Q: The target is a Marinitoga response regulator with a CheY-like receiver domain and an AraC-type DNA-binding domain, and the binder is a nanobody.

Target sequence, possibly a single domain: MPVTVLVVDDSKFDRIILKDMLENLGYMVVGEAENGKEAVKEYFKTMPDIVLMNLMMPVMNGIEAMTFILENDPSANIIVTSSSSEKKYVTEAIKNGAKDFLVIPIKEKKLIEAIENILSAK

Starting nanobody: QVQLVESGGGVVQPGRSLRLSCAASGSTDDIFFMGWYRQAPGKQRELVASIGAFGSYKNYADSVKGRFTISRDNSKNTMYLQMNSLKPEDTAVYYCYAYGFVSLGGGLTTLKKYWGQGTQVTVSS

The two are predicted to dock like this:
Amino acid sequence: MPVTVLVVDDSKFDRIILKDMLENLGYMVVGEAENGKEAVKEYFKTMPDIVLMNLMMPVMNGIEAMTFILENDPSANIIVTSSSSEKKYVTEAIKNGAKDFLVIPIKEKKLIEAIENILSAK
Amino acid sequence: QVQLVESGGGVVQPGRSLRLSCAASGSTDDIFFMGWYRQAPGKQRELVASIGAFGSYKNYADSVKGRFTISRDNSKNTMYLQMNSLKPEDTAVYYCYAYGFVSLGGGLTTLKKYWGQGTQVTVSS
């Protein structure tokens, strides 16, 4: 059974790149979302093993979405992605329950490490 | 705005069943998440069960697992709680709740929680 991933990013270009990378690594992308509202809906529809969640998005940001998901499913495995590596954003994401934080553009090696660390801790 | 109306409460003997219903009306297109809380006299309100919009996600309190089943019929905007093998400890006011998406203006959205009025369930011999 392949590991299932939900990809959340308001950039269609970034989602295409991530999907291709994930699929080439043998992960299954089971859903996409372009904002926090859609992310919440897709999460509870598809129940993915991993969520890649962009932090700053229109309509509803990634922090609000992550907070709701984790309040209702504490087992959720959310990796936050962002173009900014400023410590305040990393700290906020981890404080709100993110399992890891990846800086865009995402390196294949970093993505594998983040996912495998989460899955091995199960 | 969203209005939630519960029905199906009553007085029953231990071991019997009841089915609660919660009908949502108003701006229901953005109702996403629904569930049940209950409050017994002198106790804090506690989560009983919750269900996502698509039925894939369901959650139950440990005290009701195996006895209660939550379901929803999106064509009727109605959620159900089938309560089997009722015990005196299940006596409480049962409240329906829902989360819906609400516009904040400027293209922004947040989640808002709505509550029903409650329906009494009494389990006594």

Where do they meet?

A: The site spans the target's helical residues K37, V40, K41, F44, K45, E64, F68 and N72, and its loop residues M47, V59, M60 and D73. All structures and outcomes here are computed predictions, with nothing measured. Numbering is sequential along each chain, without an antibody scheme. Each trial edits the nanobody and is compared with the template, the best design so far.

Q: Trial 1 makes F32V in CDR1 and Y57W in CDR2. What do the original residues touch?

A: F32 lies against the target's V40, K41, F44 and F68. Y57 touches the target's F44 and M47 and hydrogen-bonds to the backbone of N72. The pair ranks far lower, with no reliable binding pose. Valine is smaller and tryptophan lacks tyrosine's hydroxyl, but their effects cannot be separated.

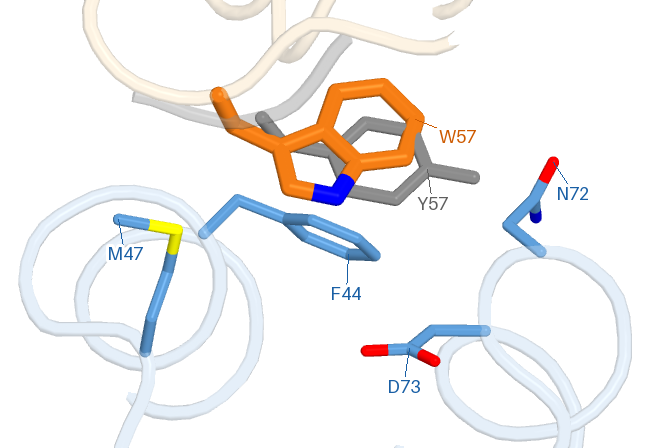
Y57W is shown near the target's F44, M47, N72 and D73, with the old side chain gray, the new one orange and target residues blue. In every panel, a dashed line is a polar contact in that particular model; some don't hold up in repeat predictions, and the text doesn't count them.

Q: What about trial 2, F32V with F54Q?

A: F32 has the same neighbors, and F54 in CDR2 rests on the target's K45. These edits are predicted to destabilize the complex greatly, leaving its geometry uncertain. A ring can cover the hydrocarbon stem of lysine, so glutamine may be a poor substitute, though F32V could also be responsible.

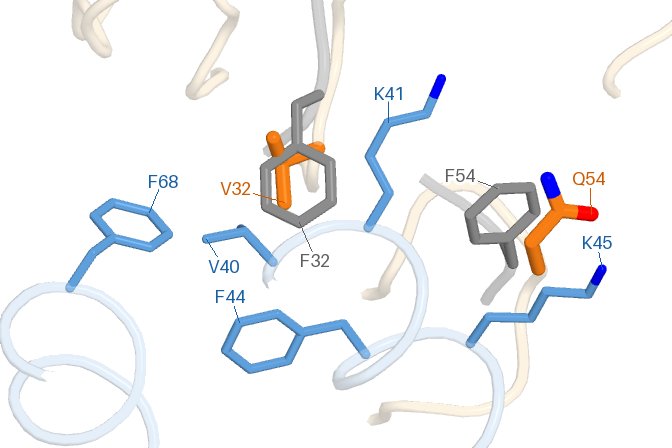
F32V and F54Q are shown with the target's V40, K41, F44, K45 and F68.

Q: Trial 3 moves to CDR3 with L108R and L111I. What happens?

A: L108 touches the target's V59, and L111 its M60 and F68. The design ranks far higher and becomes the template. I111 keeps both neighbors, while R108 only grazes V59. Isoleucine may fit better, or arginine may suit an exposed position, but the contacts do not explain so large a gain.

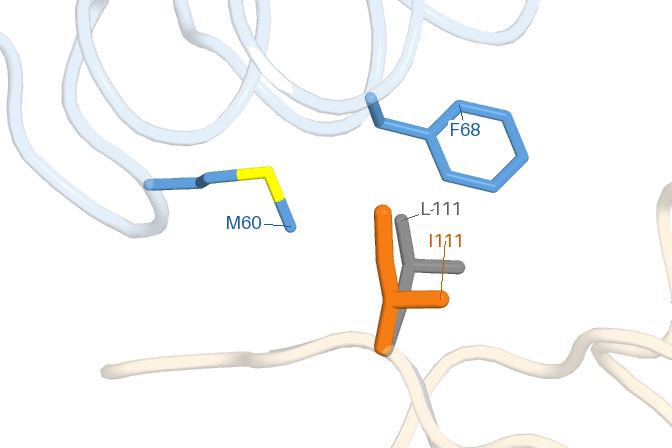
L111I is shown beside the target's M60 and F68.

Q: How does F101V fare alone in trial 4?

A: F101 in CDR3 sits among the target's K37, V40, K41 and M60. The edit ranks far lower, and the nanobody has no dependable placement. Valine is probably too short to fill the space between those hydrophobic side chains and lysine stems.

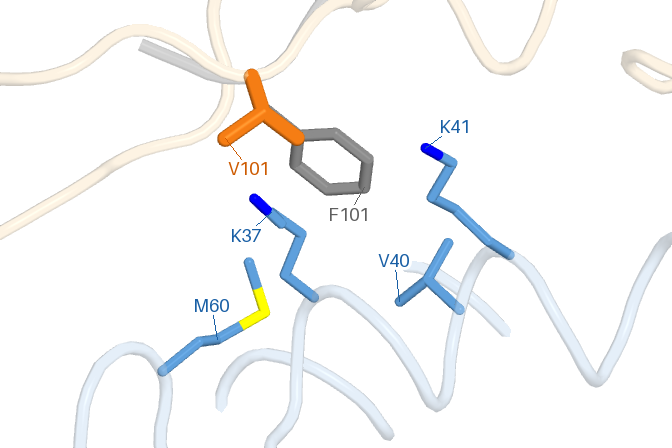
F101V is shown among the target's K37, V40, K41 and M60.

Q: Trial 5 combines F54D and Y99M. What is the result?

A: F54 covers the target's K45, and Y99 in CDR3 meets its F68. A large destabilization is predicted, with no trustworthy pose. Aspartate might in principle pair with lysine, and methionine is still hydrophobic, but each edit removes a ring, and either loss could matter.

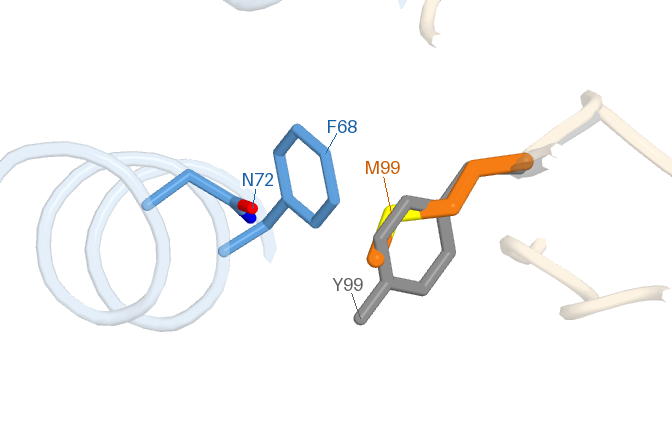
Y99M is shown near the target's F68 and N72.

Q: And trial 6, F101S with T110P?

A: F101 occupies the space around the target's V40 and M60, while T110 in CDR3 hydrogen-bonds to its E64. This design falls far below the template and has no convincing pose. Given trial 4, losing the F101 ring may be enough, although proline also removes a hydroxyl and constrains the loop.

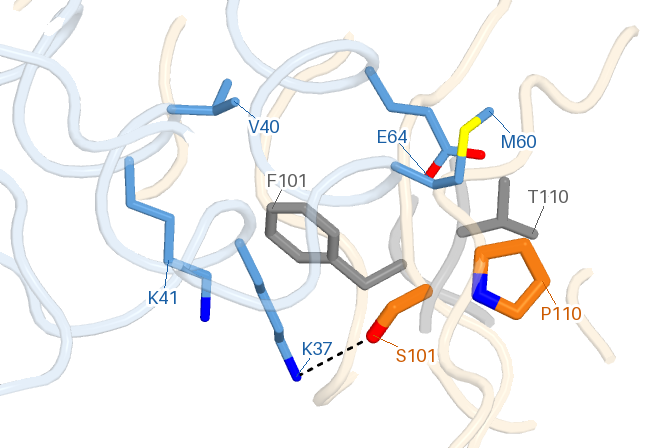
F101S and T110P are shown with the target's K37, V40, K41, M60 and E64.

Q: Trial 7 is T109V. What does the threonine do?

A: Its backbone, in CDR3, hydrogen-bonds to the backbone of the target's V59. The edit is predicted to stabilize the complex and joins the template. V109 keeps that bond and adds side-chain contact with the target's K37, V59 and M60. Swapping a hydroxyl for a methyl preserves the branched shape and probably suits these largely nonpolar surroundings.

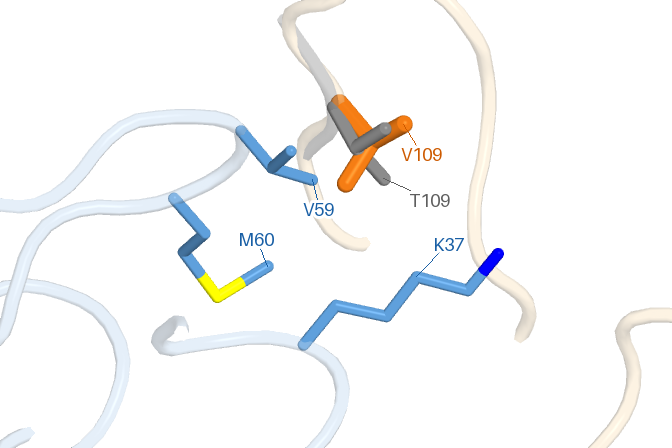
T109V is shown beside the target's K37, V59 and M60.

Q: What comes of Y57H in trial 8?

A: In this template Y57 touches the target's F44, M47 and D73 and bonds to the N72 backbone. Histidine ranks lower. It still meets F44 and M47 and forms a backbone-to-backbone hydrogen bond with F44, but loses N72 and D73. The nanobody's V109 also loses the target's K37 and M60. The shorter side chain probably cannot span what tyrosine does.

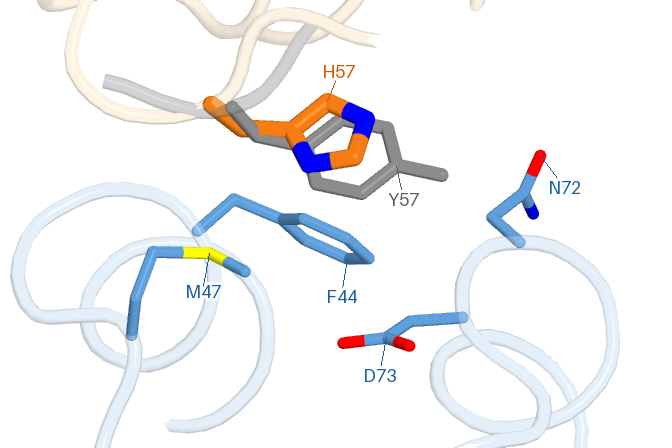
Y57H is shown with the target's F44, M47, N72 and D73.

Q: Trial 9 pairs F32V with F33I in CDR1. How does that compare?

A: F32 now touches the target's V40 and F68, and F33 its F44, F68 and N72. The pair ranks higher, and both edits are carried forward. The smaller residues keep those neighbors. Elsewhere, the nanobody's Y57 gains side-chain contact with the target's N72, and I111 with V40, while S56 loses its packing against K45, and V109 against M60.

Compact side chains may let the surfaces settle together differently. F32V is evidently acceptable in this setting, which casts suspicion on its partners in trials 1 and 2, though the template differs too.

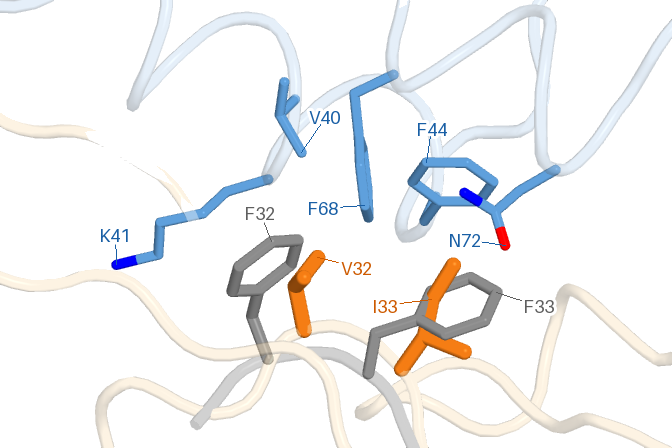
F32V and F33I are shown with the target's V40, K41, F44, F68 and N72.

Q: What do Y57F and I111Q do in trial 10?

A: Y57 contacts the target's F44, M47, N72 and D73, and I111 its V40, M60 and F68. Together the edits are predicted to destabilize the complex. F57 loses N72 and the hydrogen bond, and Q111 retains only F68. The nanobody's S56 and T110 also lose hydrogen bonds, although its D30 gains salt bridges to the target's K37 and K41. The missing hydroxyl and the polar amide on a hydrophobic patch are both plausible causes.

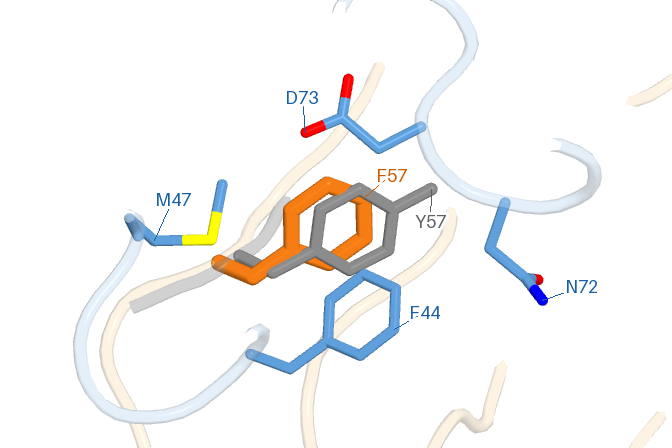
Y57F is shown with the target's F44, M47, N72 and D73.

Q: Trial 11 makes T110I alone. What follows?

A: T110 supplies a hydrogen bond to the target's E64. The ranking is essentially unchanged, and the template keeps threonine. I110 just brushes the target's M60, while the nanobody's R108 forms a salt bridge with E64. Either the hydrogen bond matters little or arginine compensates.

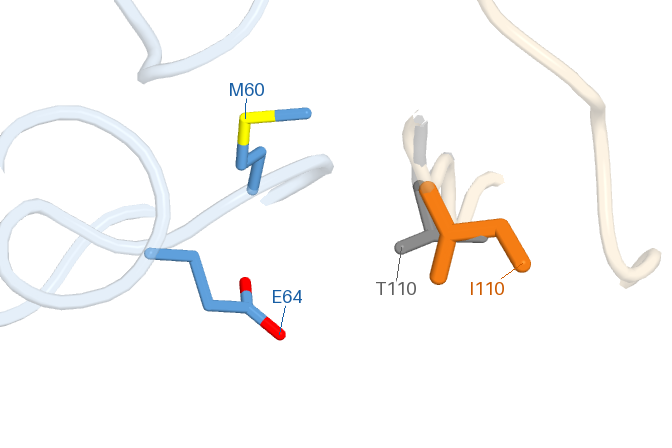
T110I is shown near the target's M60 and E64.

Q: How about trial 12, D30L with Y57G?

A: D30 in CDR1 only skims the target's K37, while Y57 reaches from F44 and M47 to N72 and D73. The result ranks far lower. L30 makes no lasting contact and G57 scarcely reaches M47, though the nanobody's S56 gains a bond to the target's F44 backbone. Losing the whole tyrosine side chain is the likelier cause, but it is not isolated.

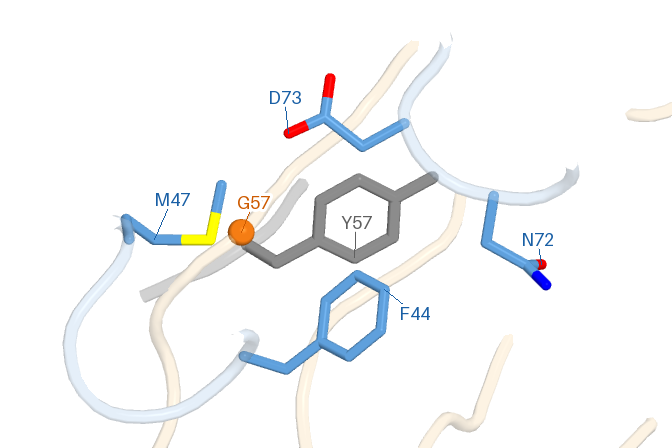
Y57G is shown with the target's F44, M47, N72 and D73.

Q: Trial 13 introduces F54L and V109P. Where does it land?

A: F54 rests on the target's K45, and V109 touches its K37 and V59, with the backbone bond to V59. The prediction is a greatly destabilized complex. Both new side chains keep their neighbors, but that bond disappears, and other contacts rearrange. Proline has no backbone NH to donate, which may explain the drop, though F54L could contribute.

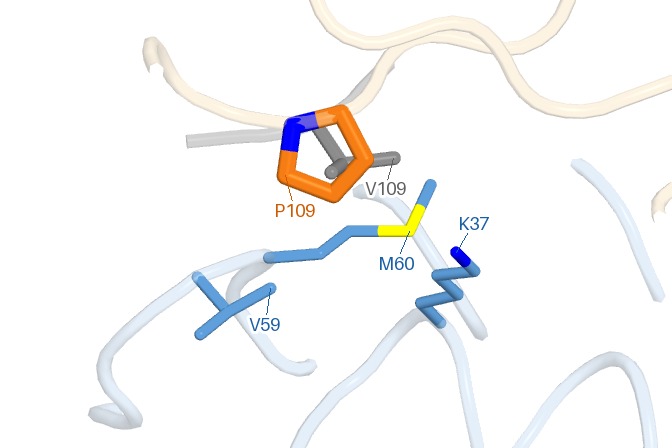
V109P is shown beside the target's K37, V59 and M60.

Q: And S56Y with V109S in trial 14?

A: S56 in CDR2 hydrogen-bonds to the backbone of the target's K45, and V109 offers both packing and its backbone bond to V59. This version ranks lower. Y56 leans on K45 without the hydrogen bond, while S109 keeps its backbone bond but loses the packing. That fits the preference for valine over threonine in trial 7, although either edit could carry the cost.

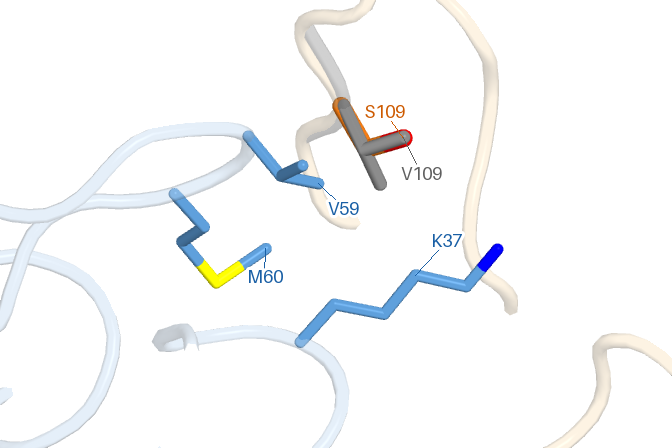
V109S is shown beside the target's K37, V59 and M60.

Q: What happens with F101L and I111W in trial 15?

A: F101 contacts the target's K37, V40, K41 and M60, and I111 its V40, M60 and F68. The pair is predicted to destabilize the complex. L101 retains only K37, while W111 keeps its neighbors and adds K41. The nanobody's V109 loses packing against the target's V59, and R108 replaces T110 as the partner of E64. Tryptophan may take up some of the vacated space without making up for the F101 ring.

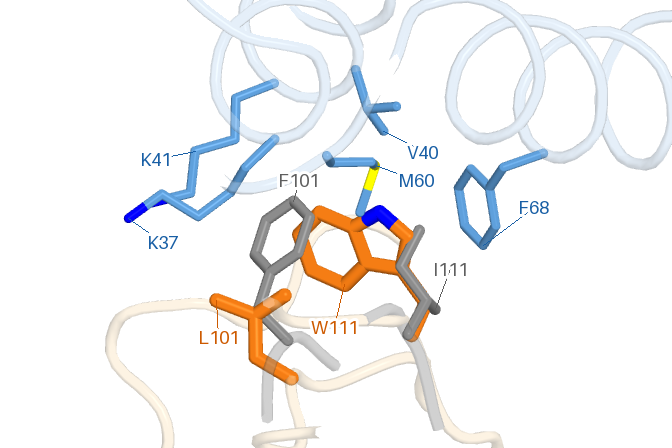
F101L and I111W are shown with the target's K37, V40, K41, M60 and F68.

Q: Which design is best overall?

A: The template from trial 9, carrying F32V, F33I, L108R, T109V and L111I. It ranks far higher than the start, and its interface is predicted with confidence.

Its sequence: QVQLVESGGGVVQPGRSLRLSCAASGSTDDIVIMGWYRQAPGKQRELVASIGAFGSYKNYADSVKGRFTISRDNSKNTMYLQMNSLKPEDTAVYYCYAYGFVSLGGGRVTIKKYWGQGTQVTVSS

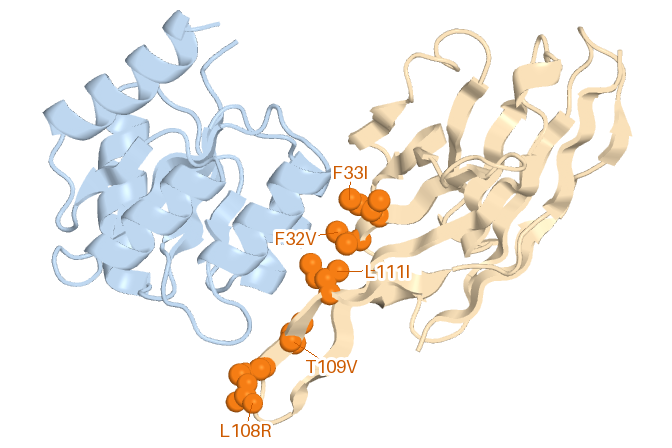
The whole final complex is shown with the target pale blue, the nanobody pale orange and side chains that differ from the start as orange spheres.

Q: What does this target want from a binder?

A: The predictions favor hydrophobic cover for the target's V40, F44, M60 and F68 and nearby lysine stems. On the nanobody, that means phenylalanine at 101 and a tyrosine at 57 that also bonds to the target's N72 backbone. Position 109 does best with valine, which combines nonpolar contact with a backbone bond to the target's V59.

Compact, branched residues at 32, 33 and 111 are favored, as is arginine at 108, though these gains come from paired edits. F54, S56 and Y99 are worth keeping on weaker evidence, since none is changed alone. Position 110 accepts threonine or isoleucine.

The predictions argue against shrinking F101 or replacing Y57 and, less certainly, against proline or serine at 109 and glutamine at 111. Added salt bridges appear in several lower-ranking designs, so they seem a poor trade for close packing and hydrogen bonds to the target's backbone.